This binding site asks a protein to satisfy three kinds of chemistry at once. Acidic side chains cluster on its helices and call for positive charge. A tryptophan near the end of the chain offers a broad aromatic face that wants to be covered. Around these lie an exposed strand and a glycine-containing tail, whose backbone groups need hydrogen-bonding partners.

The target is a PTS sugar transporter from *Cutibacterium granulosum*, and the sequence shown may be one domain of it. Such systems bring sugars into bacteria and phosphorylate them on the way. The binder is a nanobody. Every structure and every outcome below comes from computation; none has been measured.

Target sequence: MTRPEQVLAAIGGMDNVISIEPCVTRLRCQLREPDQVDRAALRDLGVHGVTVQGDSVQIIVGPDADLLASDIDDLWGGQ

Starting nanobody, the first parent sequence: EVQLQASGGGLVQAGGSLRLSCAASRSISSFKGMGWYRQAPGKQRELVASIKNDGKINYPDSVKGRFAISRDNAENTVYLQMNSLKPEDTAVYYCNTLESNRRNFWGQGTQVTVSS

Predicted structure:
Amino acid sequence: MTRPEQVLAAIGGMDNVISIEPCVTRLRCQLREPDQVDRAALRDLGVHGVTVQGDSVQIIVGPDADLLASDIDDLWGGQ
Amino acid sequence: EVQLQASGGGLVQAGGSLRLSCAASRSISSFKGMGWYRQAPGKQRELVASIKNDGKINYPDSVKGRFAISRDNAENTVYLQMNSLKPEDTAVYYCNTLESNRRNFWGQGTQVTVSS
Repeated sequence: MTRPEQVLAAIGGMDNVISIEPCVTRLRCQLREPDQVDRAALRDLGVHGVTVQGDSVQIIVGPDADLLASDIDDLWGGQ
Repeated sequence: EVQLQASGGGLVQAGGSLRLSCAASRSISSFKGMGWYRQAPGKQRELVASIKNDGKINYPDSVKGRFAISRDNAENTVYLQMNSLKPEDTAVYYCNTLESNRRNFWGQGTQVTVSS
């Protein structure tokens, strides 16, 4: 699996995502069920931090956050 | 804010057909695509059809050849034609879209029940 596929799986898959917005080094996610976030999987992928506040989840992914968000968008609707 | 209204579900005998409709509250030409998912009790929600802005259509093997997605931009509506229905197609069907601002919108589900 590619890194975008692995990050998407770690936040519960596309059906769990309300939105993902990149901001500098972070992915700012709104999720249906934030309890589905797999922090251990994200840590294994090398993310620098995860913050959960209600439905809002922020993931510090590094300087390629814009590219990662775009690659995750491309996974919508299957291949 | 996008509102999606799915309709057309019901009870049908195996081998029968249904057509689902998903009406959007704004022009569907502005979306990156529209799709249909289904969820049976105790199962994960799974994709059954998608149509992207560029016209690319995707089906999983479980429904390919039996289901057809189409869109009508003038009516802001996406359809799912379901033919040769099987009991394993029984599920709640949801329509969904990805807007250009990376927002996923989900409609209310419509129940499809296929009896043998």

Residues are numbered sequentially along each chain, not by an antibody scheme. In the starting model, the binder's Lys32 and Arg102 form salt bridges with target Asp73. Leu98 lies against Asp73 and Trp76, while Ser50 and Asn58 use their side chains to hydrogen-bond to the backbone of Gly77. Each candidate changes the current parent sequence, which is replaced only when a candidate improves on it.

## Candidate 1: N101S + N104Y

Both replacements are in CDR3. Asn101 has no steady target contact. Asn104 is busy: its side chain hydrogen-bonds to the backbone of Val17 and to Trp76, and its own backbone pairs with that of Ile18. Computed binding stays about level, so the parent sequence is unchanged. Ser101 still touches nothing steadily. Tyr104 keeps the Ile18 backbone pairing, covers Met14, Val17, Ser19 and Trp76, and hydrogen-bonds to Asp73. Perhaps the new aromatic surface roughly offsets the lost polar contacts.

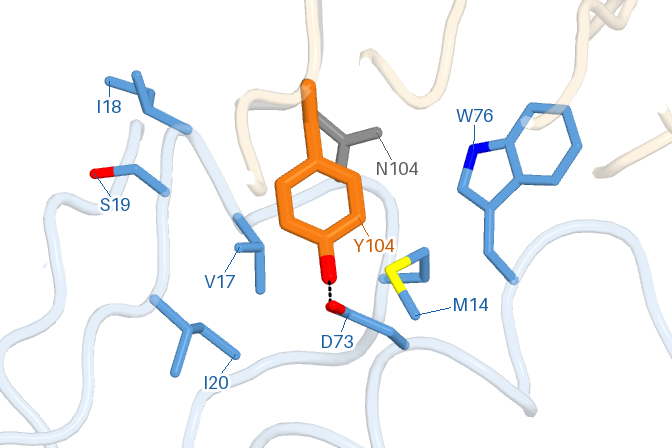
N104Y, with the old side chain in gray, the new one in orange and target residues, including Met14, Val17, Asp73 and Trp76, in blue. Each close-up shows one of several predicted models, with close polar atoms joined by dashes; some don't hold up in repeat predictions, and the text doesn't count them.

## Candidate 2: G33V + N104G

Gly33, in CDR1, sits at the edge of Trp76. Asn104 has the Val17, Ile18 and Trp76 contacts just described. This pair is a poorer predicted binder, and the parent sequence stays. The model gives no reliable placement for either new residue. A likely contributor is that glycine has no side chain with which to replace asparagine's polar contacts, though G33V may matter too.

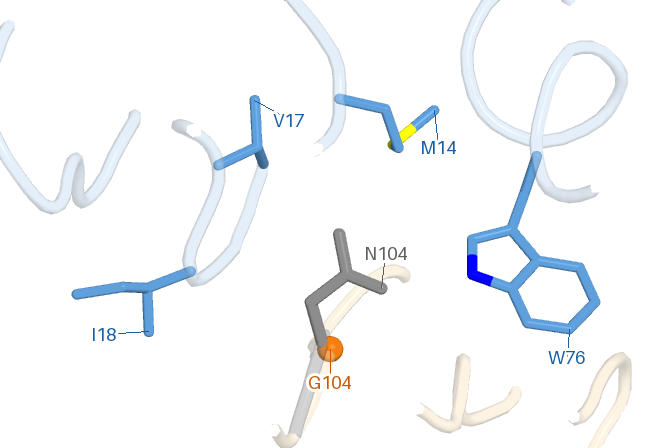
N104G, laid onto the earlier design's pose, near target residues Met14, Val17, Ile18 and Trp76.

## Candidate 3: L98V + R102K

Leu98 rests on Asp73 and Trp76. Arg102 reaches Ile20 and Pro22 and forms a salt bridge with Asp73. Together the replacements are computed to be unfavorable, and neither is kept. The new contacts cannot be read with confidence. Lysine preserves the positive charge, so charge alone probably does not account for the loss; both new side chains are smaller and may cover less of the target.

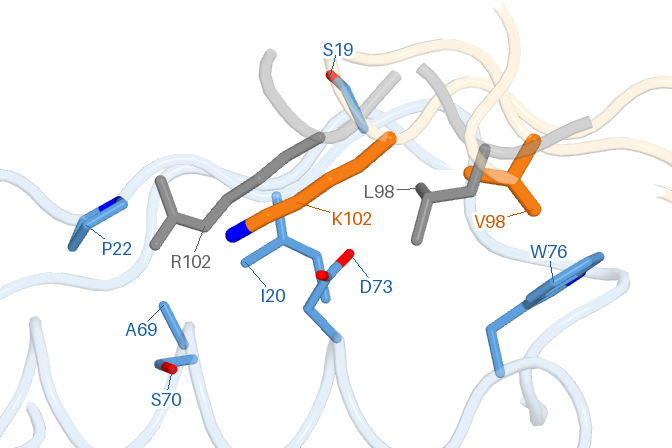
L98V and R102K near target residues Ile20, Pro22, Asp73 and Trp76.

## Candidate 4: G35R + R103G

Gly35, in CDR1, just reaches Trp76, and Arg103, in CDR3, grazes Ile18 and Ser19. The double replacement is predicted to bind worse, leaving the parent sequence in place. Neither new residue has a dependable modelled position. Arginine is far larger than glycine and may crowd position 35, but R103G was changed at the same time.

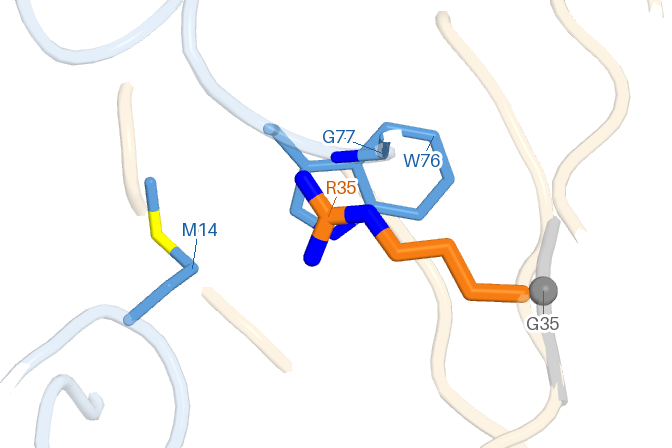
G35R, laid onto the earlier design's pose, near target residues Met14, Trp76 and Gly77.

## Candidate 5: F31L + E99D

Phe31 is in CDR1 and Glu99 in CDR3; neither makes a steady target contact. The pair brings a predicted gain and becomes the new parent sequence, carrying Leu31 and Asp99 forward. The replacements touch the target no more than the old residues did, so the contacts do not explain the improvement. Nor can it be assigned to one of the two.

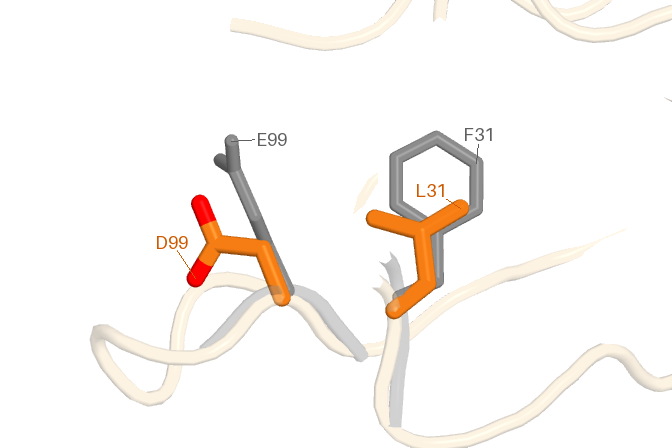
F31L and E99D, with no target residue close enough to be drawn.

## Candidate 6: M34I + N104Y

Met34, in CDR1, lies at the margin of Trp76. N104Y returns, now on the updated parent sequence, where Asn104 still contacts Val17, Ile18 and Trp76. Computed binding goes up by a large margin, and Ile34 and Tyr104 are carried forward.

Tyr104 packs against Met14, Val17 and Trp76 while keeping the backbone pairing with Ile18. Ile34 remains at the edge of Trp76. Elsewhere, Lys32 shifts its salt bridge from Asp73 to Asp74 and now lies on Trp76. Tyrosine's larger aromatic surface plausibly suits this greasy patch, but the contribution of M34I is not isolated.

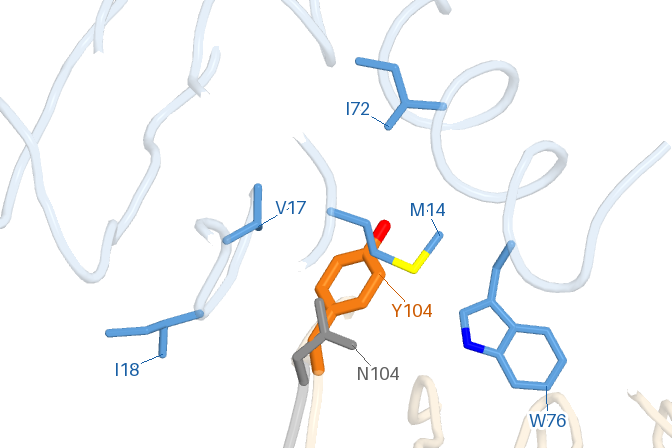
N104Y near target residues Met14, Val17, Ile18, Ile72 and Trp76.

## Candidate 7: K32F + N58S

Lys32 pairs with Asp74 and covers Trp76; Asn58, in CDR2, hydrogen-bonds through its side chain to the backbone of Gly77. Replacing both gives a predicted loss, so the parent sequence holds. Phe32 still packs on Trp76, and on Asp73, while Ser58 now bonds to the backbone of Gln79. Lys52 also gains a hydrogen bond to the backbone of Gly78. Phenylalanine cannot replace lysine's charge beside the acids, which may outweigh these gains.

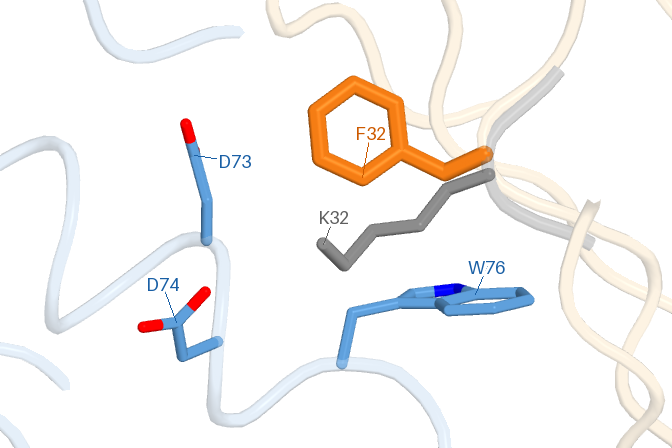
K32F near target residues Asp73, Asp74 and Trp76.

## Candidate 8: G35S + N96R

Gly35 sits beside Trp76, and Asn96, in CDR3, hydrogen-bonds to that same tryptophan. This candidate is a much poorer predicted binder and is not adopted. No trustworthy contacts emerge for Ser35 or Arg96. Both replacements add bulk near Trp76, which may disturb the fit, but their effects cannot be separated.

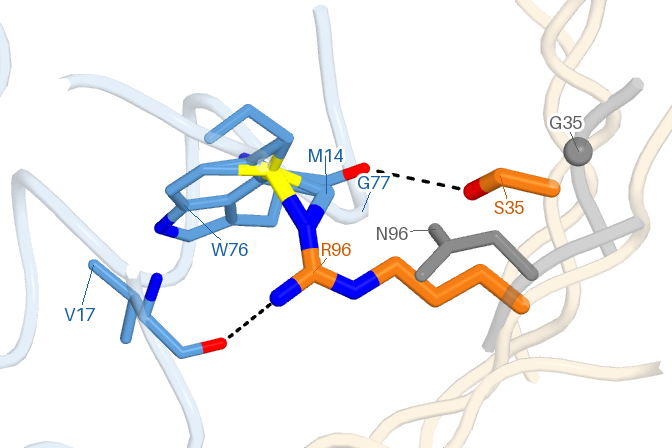
G35S and N96R near target residues Met14, Val17, Trp76 and Gly77.

## Candidate 9: G35L + S50T

Gly35 again borders Trp76. Ser50, in CDR2, packs on Gly77 and hydrogen-bonds to its backbone. Computed binding goes down sharply, and the parent sequence remains. Where the new side chains settle is uncertain. Threonine keeps serine's hydroxyl, so lost polarity is an unlikely cause; added size at one or both positions is a more plausible one.

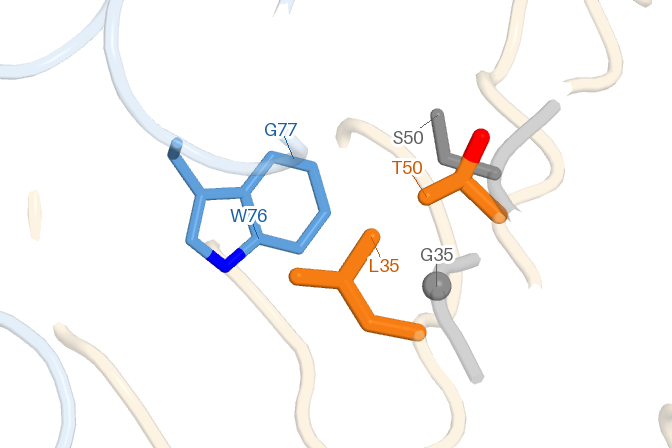
G35L and S50T near target residues Trp76 and Gly77.

## Candidate 10: S50T + I51V

The same Ser50 replacement now comes with a change at Ile51, a CDR2 neighbor that only skirts Trp76. The pair is computed to be strongly unfavorable and is set aside. Again, the model does not place the new residues reliably. Threonine's extra methyl group may be poorly accommodated beside Gly77, though I51V, which trims a side chain, could also contribute.

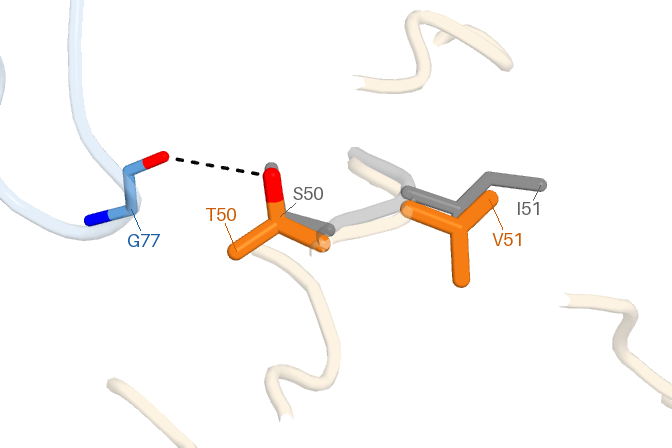
S50T and I51V near target residue Gly77.

## Candidate 11: R102N + Y104F

In the current parent sequence, Arg102 packs on Ile20, Pro22, Ala69 and Asp73, forms a salt bridge with Asp73 and pairs its backbone with Ile20. Tyr104 covers Met14, Val17 and Trp76. The two replacements bring a large predicted loss, and neither is retained. Their contacts are unresolved. Asparagine lacks the charge needed to pair with Asp73, a probable contributor; whether losing tyrosine's hydroxyl also matters is unclear.

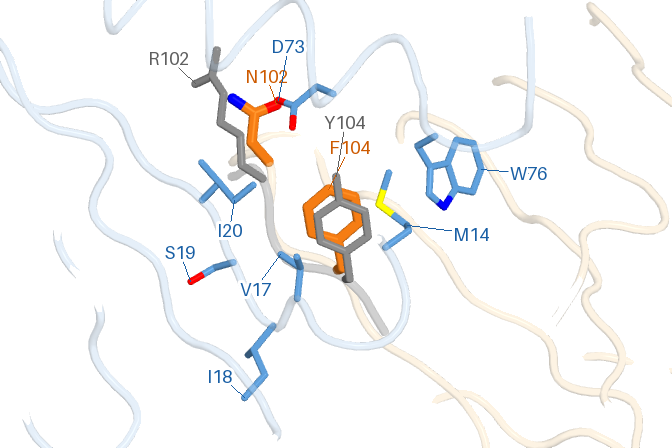
R102N and Y104F near target residues Met14, Val17, Ile20, Asp73 and Trp76.

## Candidate 12: L98V + R102V

Leu98 contacts Asp73 and Trp76, and Arg102 holds its salt bridge and surrounding contacts. With valine at both positions, the candidate is predicted to bind far worse, so the parent sequence stands. No firm new contacts can be assigned. Valine is uncharged and much shorter than arginine, so the Asp73 salt bridge cannot survive; the smaller residue at position 98 may add to the loss.

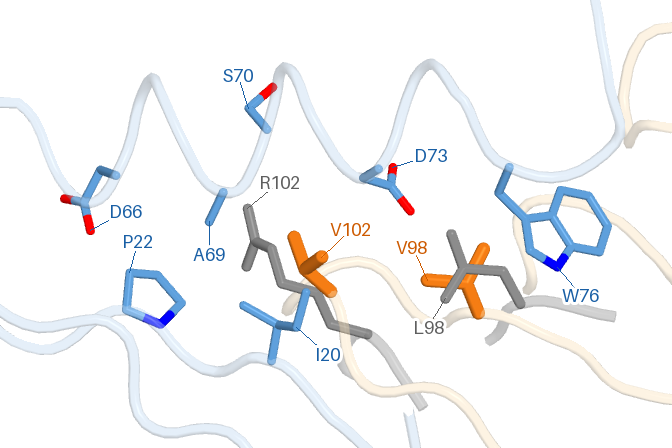
L98V and R102V near target residues Ile20, Pro22, Ala69, Asp73 and Trp76.

## Candidate 13: R102Y + Y104L

Arg102 and Tyr104 make the same contacts as before: the first engages Asp73 and the strand, the second Met14, Val17 and Trp76. Replacing them together makes a far poorer predicted binder, and the parent sequence is kept. The new arrangement is not confidently modelled. Position 102 loses its positive charge and position 104 its aromatic ring, and either loss could hurt.

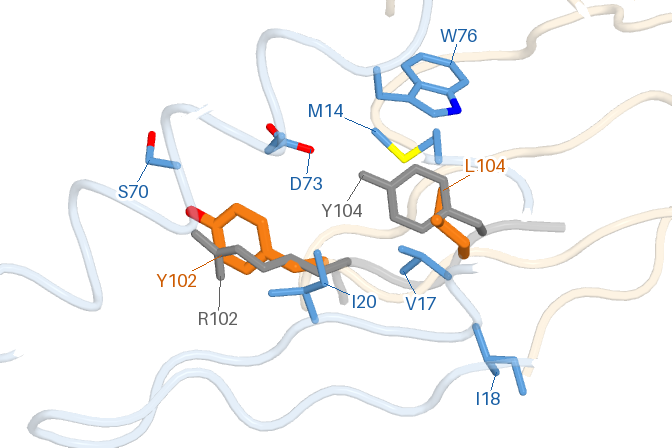
R102Y and Y104L near target residues Met14, Val17, Ile20, Asp73 and Trp76.

## Candidate 14: G33T + Y104V

Gly33 lies at the rim of Trp76, while Tyr104 spreads over Met14, Val17 and Trp76. There is a large predicted loss, and both replacements are dropped. Thr33 does pack on Trp76. Val104 keeps that contact and the Ile18 backbone pairing, but no longer covers Met14 or Val17. Lys32 returns to Asp73 and leaves Trp76, as does Lys52. Valine's smaller, nonaromatic side chain probably leaves part of the patch uncovered.

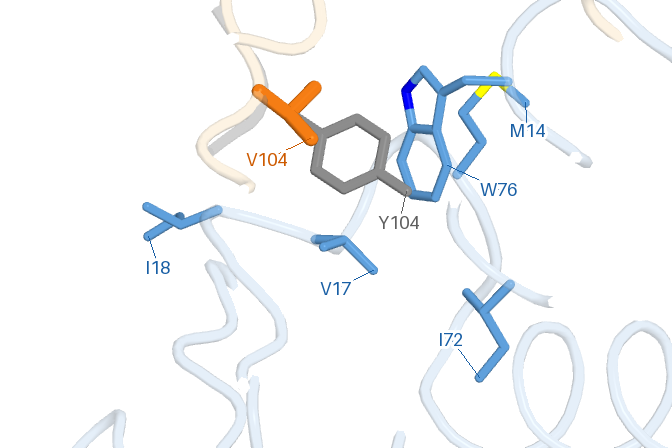
Y104V near target residues Met14, Val17, Ile18, Ile72 and Trp76.

## Candidate 15: I34F + K52W

Ile34 sits close to Trp76, and Lys52, in CDR2, packs on it. Introducing two aromatic residues is computed to be highly unfavorable; the parent sequence is unchanged. Neither ring can be placed with confidence. Although aromatic residues can stack well with tryptophan, these two are bulky and may not fit the space available.

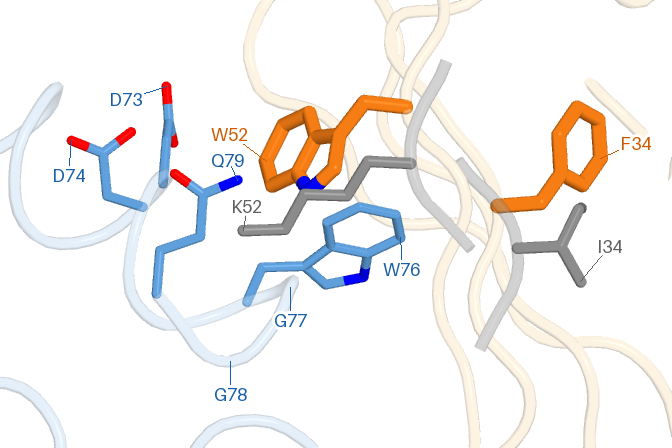
I34F and K52W near target residues Asp73, Asp74, Trp76, Gly77 and Gln79.

## Candidate 16: K32H + Y104V

Lys32 bridges to Asp74 and covers Trp76; Tyr104 makes its usual contacts with Met14, Val17 and Trp76. This combination is predicted to bind far worse and is not carried forward. His32 stays on Trp76 and hydrogen-bonds to the backbone of Asp73, but the salt bridge is gone. Val104 retains only the backbone pairing with Ile18. The lost aromatic coverage at position 104 is a likely factor, with the weaker charge of histidine a possible second.

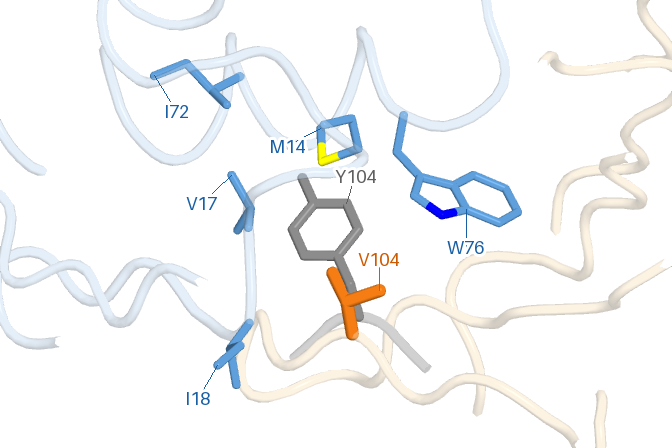
Y104V, in the candidate that also carries K32H, near target residues Met14, Val17, Ile18, Ile72 and Trp76.

## Candidate 17: K32E + G33E

Lys32 again supplies the Asp74 salt bridge and Trp76 packing, with Gly33 beside it. After both become glutamate, computed binding falls steeply, and the parent sequence stays. The nanobody is modelled in a different pose, where neither glutamate has a steady target contact. Negative charges would be expected to repel Asp73 and Asp74, which may be why the original arrangement is abandoned.

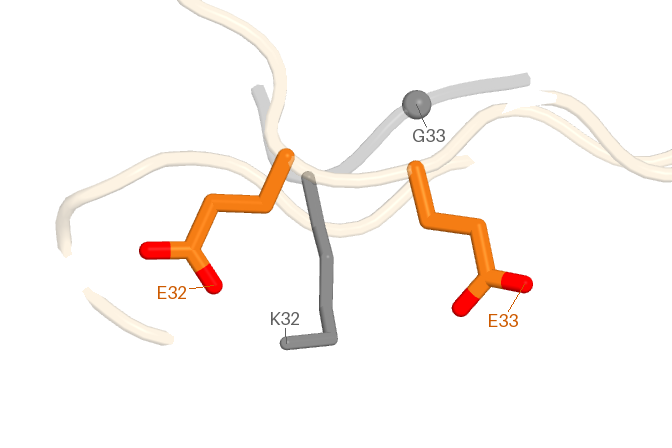
K32E and G33E, with the old binder laid onto the new pose and no target residue close enough to be drawn.

## Candidate 18: I34M + Y104S

I34M restores the starting residue beside Trp76, while Y104S replaces the tyrosine that covers Met14, Val17 and Trp76. The outcome is a severe predicted loss, and neither replacement is kept. Met34 remains at the edge of Trp76. Ser104 keeps the Ile18 backbone pairing and packs on Ile18, but loses the tyrosine's wider contacts. Lys32 gains a salt bridge with Asp73 as Arg102 loses its own. Serine is probably too small to cover the patch.

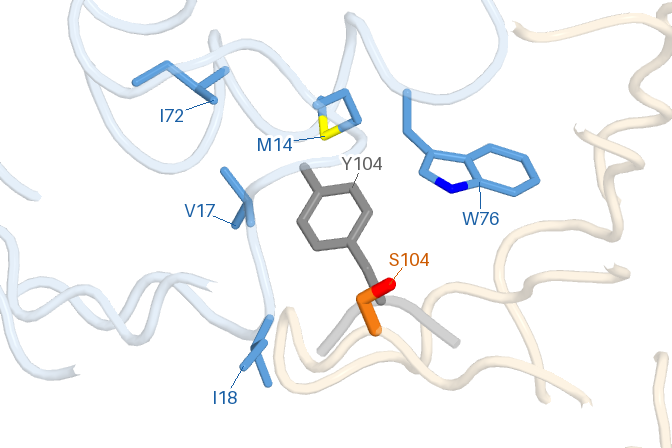
Y104S near target residues Met14, Val17, Ile18, Ile72 and Trp76.

## Candidate 19: T97I + R103Y

Thr97 comes near Trp76, and Arg103 packs on Ser19; both are in CDR3. Together their replacements make a much poorer predicted binder, so the parent sequence is retained. No reliable contacts are available for Ile97 or Tyr103, and the modest contacts of the old residues do not explain so large a drop.

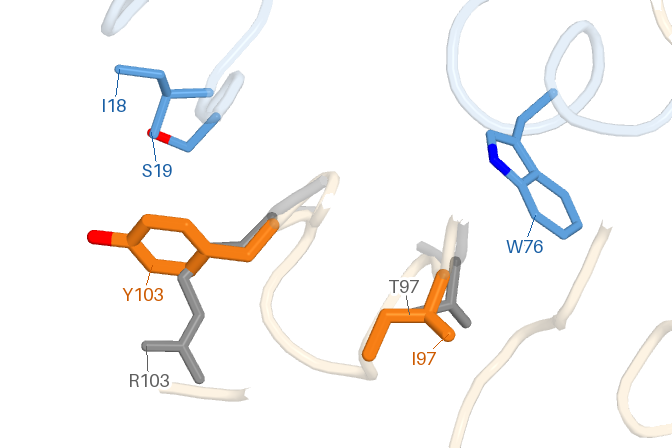
T97I and R103Y near target residues Ile18, Ser19 and Trp76.

## The best design

The best predicted binder is the parent sequence set by candidate 6. It differs from the start by F31L + M34I + E99D + N104Y, and its computed binding is far better.

Final sequence: EVQLQASGGGLVQAGGSLRLSCAASRSISSLKGIGWYRQAPGKQRELVASIKNDGKINYPDSVKGRFAISRDNAENTVYLQMNSLKPEDTAVYYCNTLDSNRRYFWGQGTQVTVSS

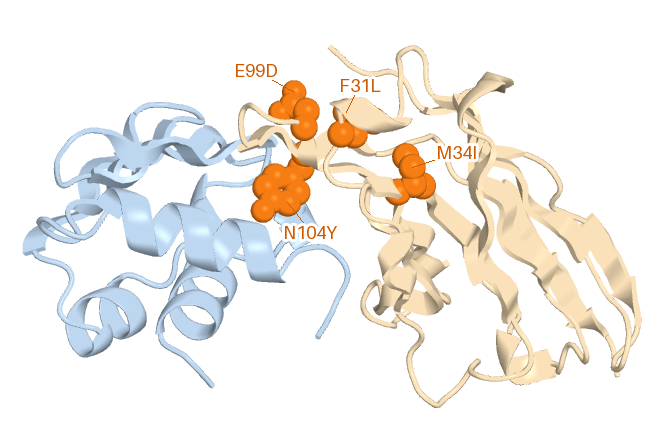
The whole final complex, with the target in pale blue, the binder in pale orange and the side chains that differ from the start as orange spheres.

## What this target wants from a binder

The predictions favor a large aromatic residue at position 104. Tyrosine there covers Met14, Val17 and Trp76 while the backbone pairs with Ile18. It was no better than asparagine in one pairing but part of a large gain in another. Glycine, valine, leucine and serine all appeared in losing pairs, as did phenylalanine, although that came with the loss of Arg102.

Positive charge is favored opposite the acids. Lys32 serves Asp73 or Asp74, and Phe, His and Glu in its place all accompanied losses. Arg102 joins Asp73 to the neighboring strand. Even lysine fared worse there, alongside L98V, so reach and shape may matter as well as charge.

Around Trp76 and Gly77, the predictions favor keeping small residues small: Gly33, Gly35 and Ser50 never improved when enlarged. Leu98 is best left at full size, and Lys52 should not become tryptophan. Above all, avoid negative charge near Asp73 and Asp74. Because every candidate carried two replacements, these are well-supported leanings, not isolated effects, and the gain from F31L + E99D is a reminder that contacts do not explain everything.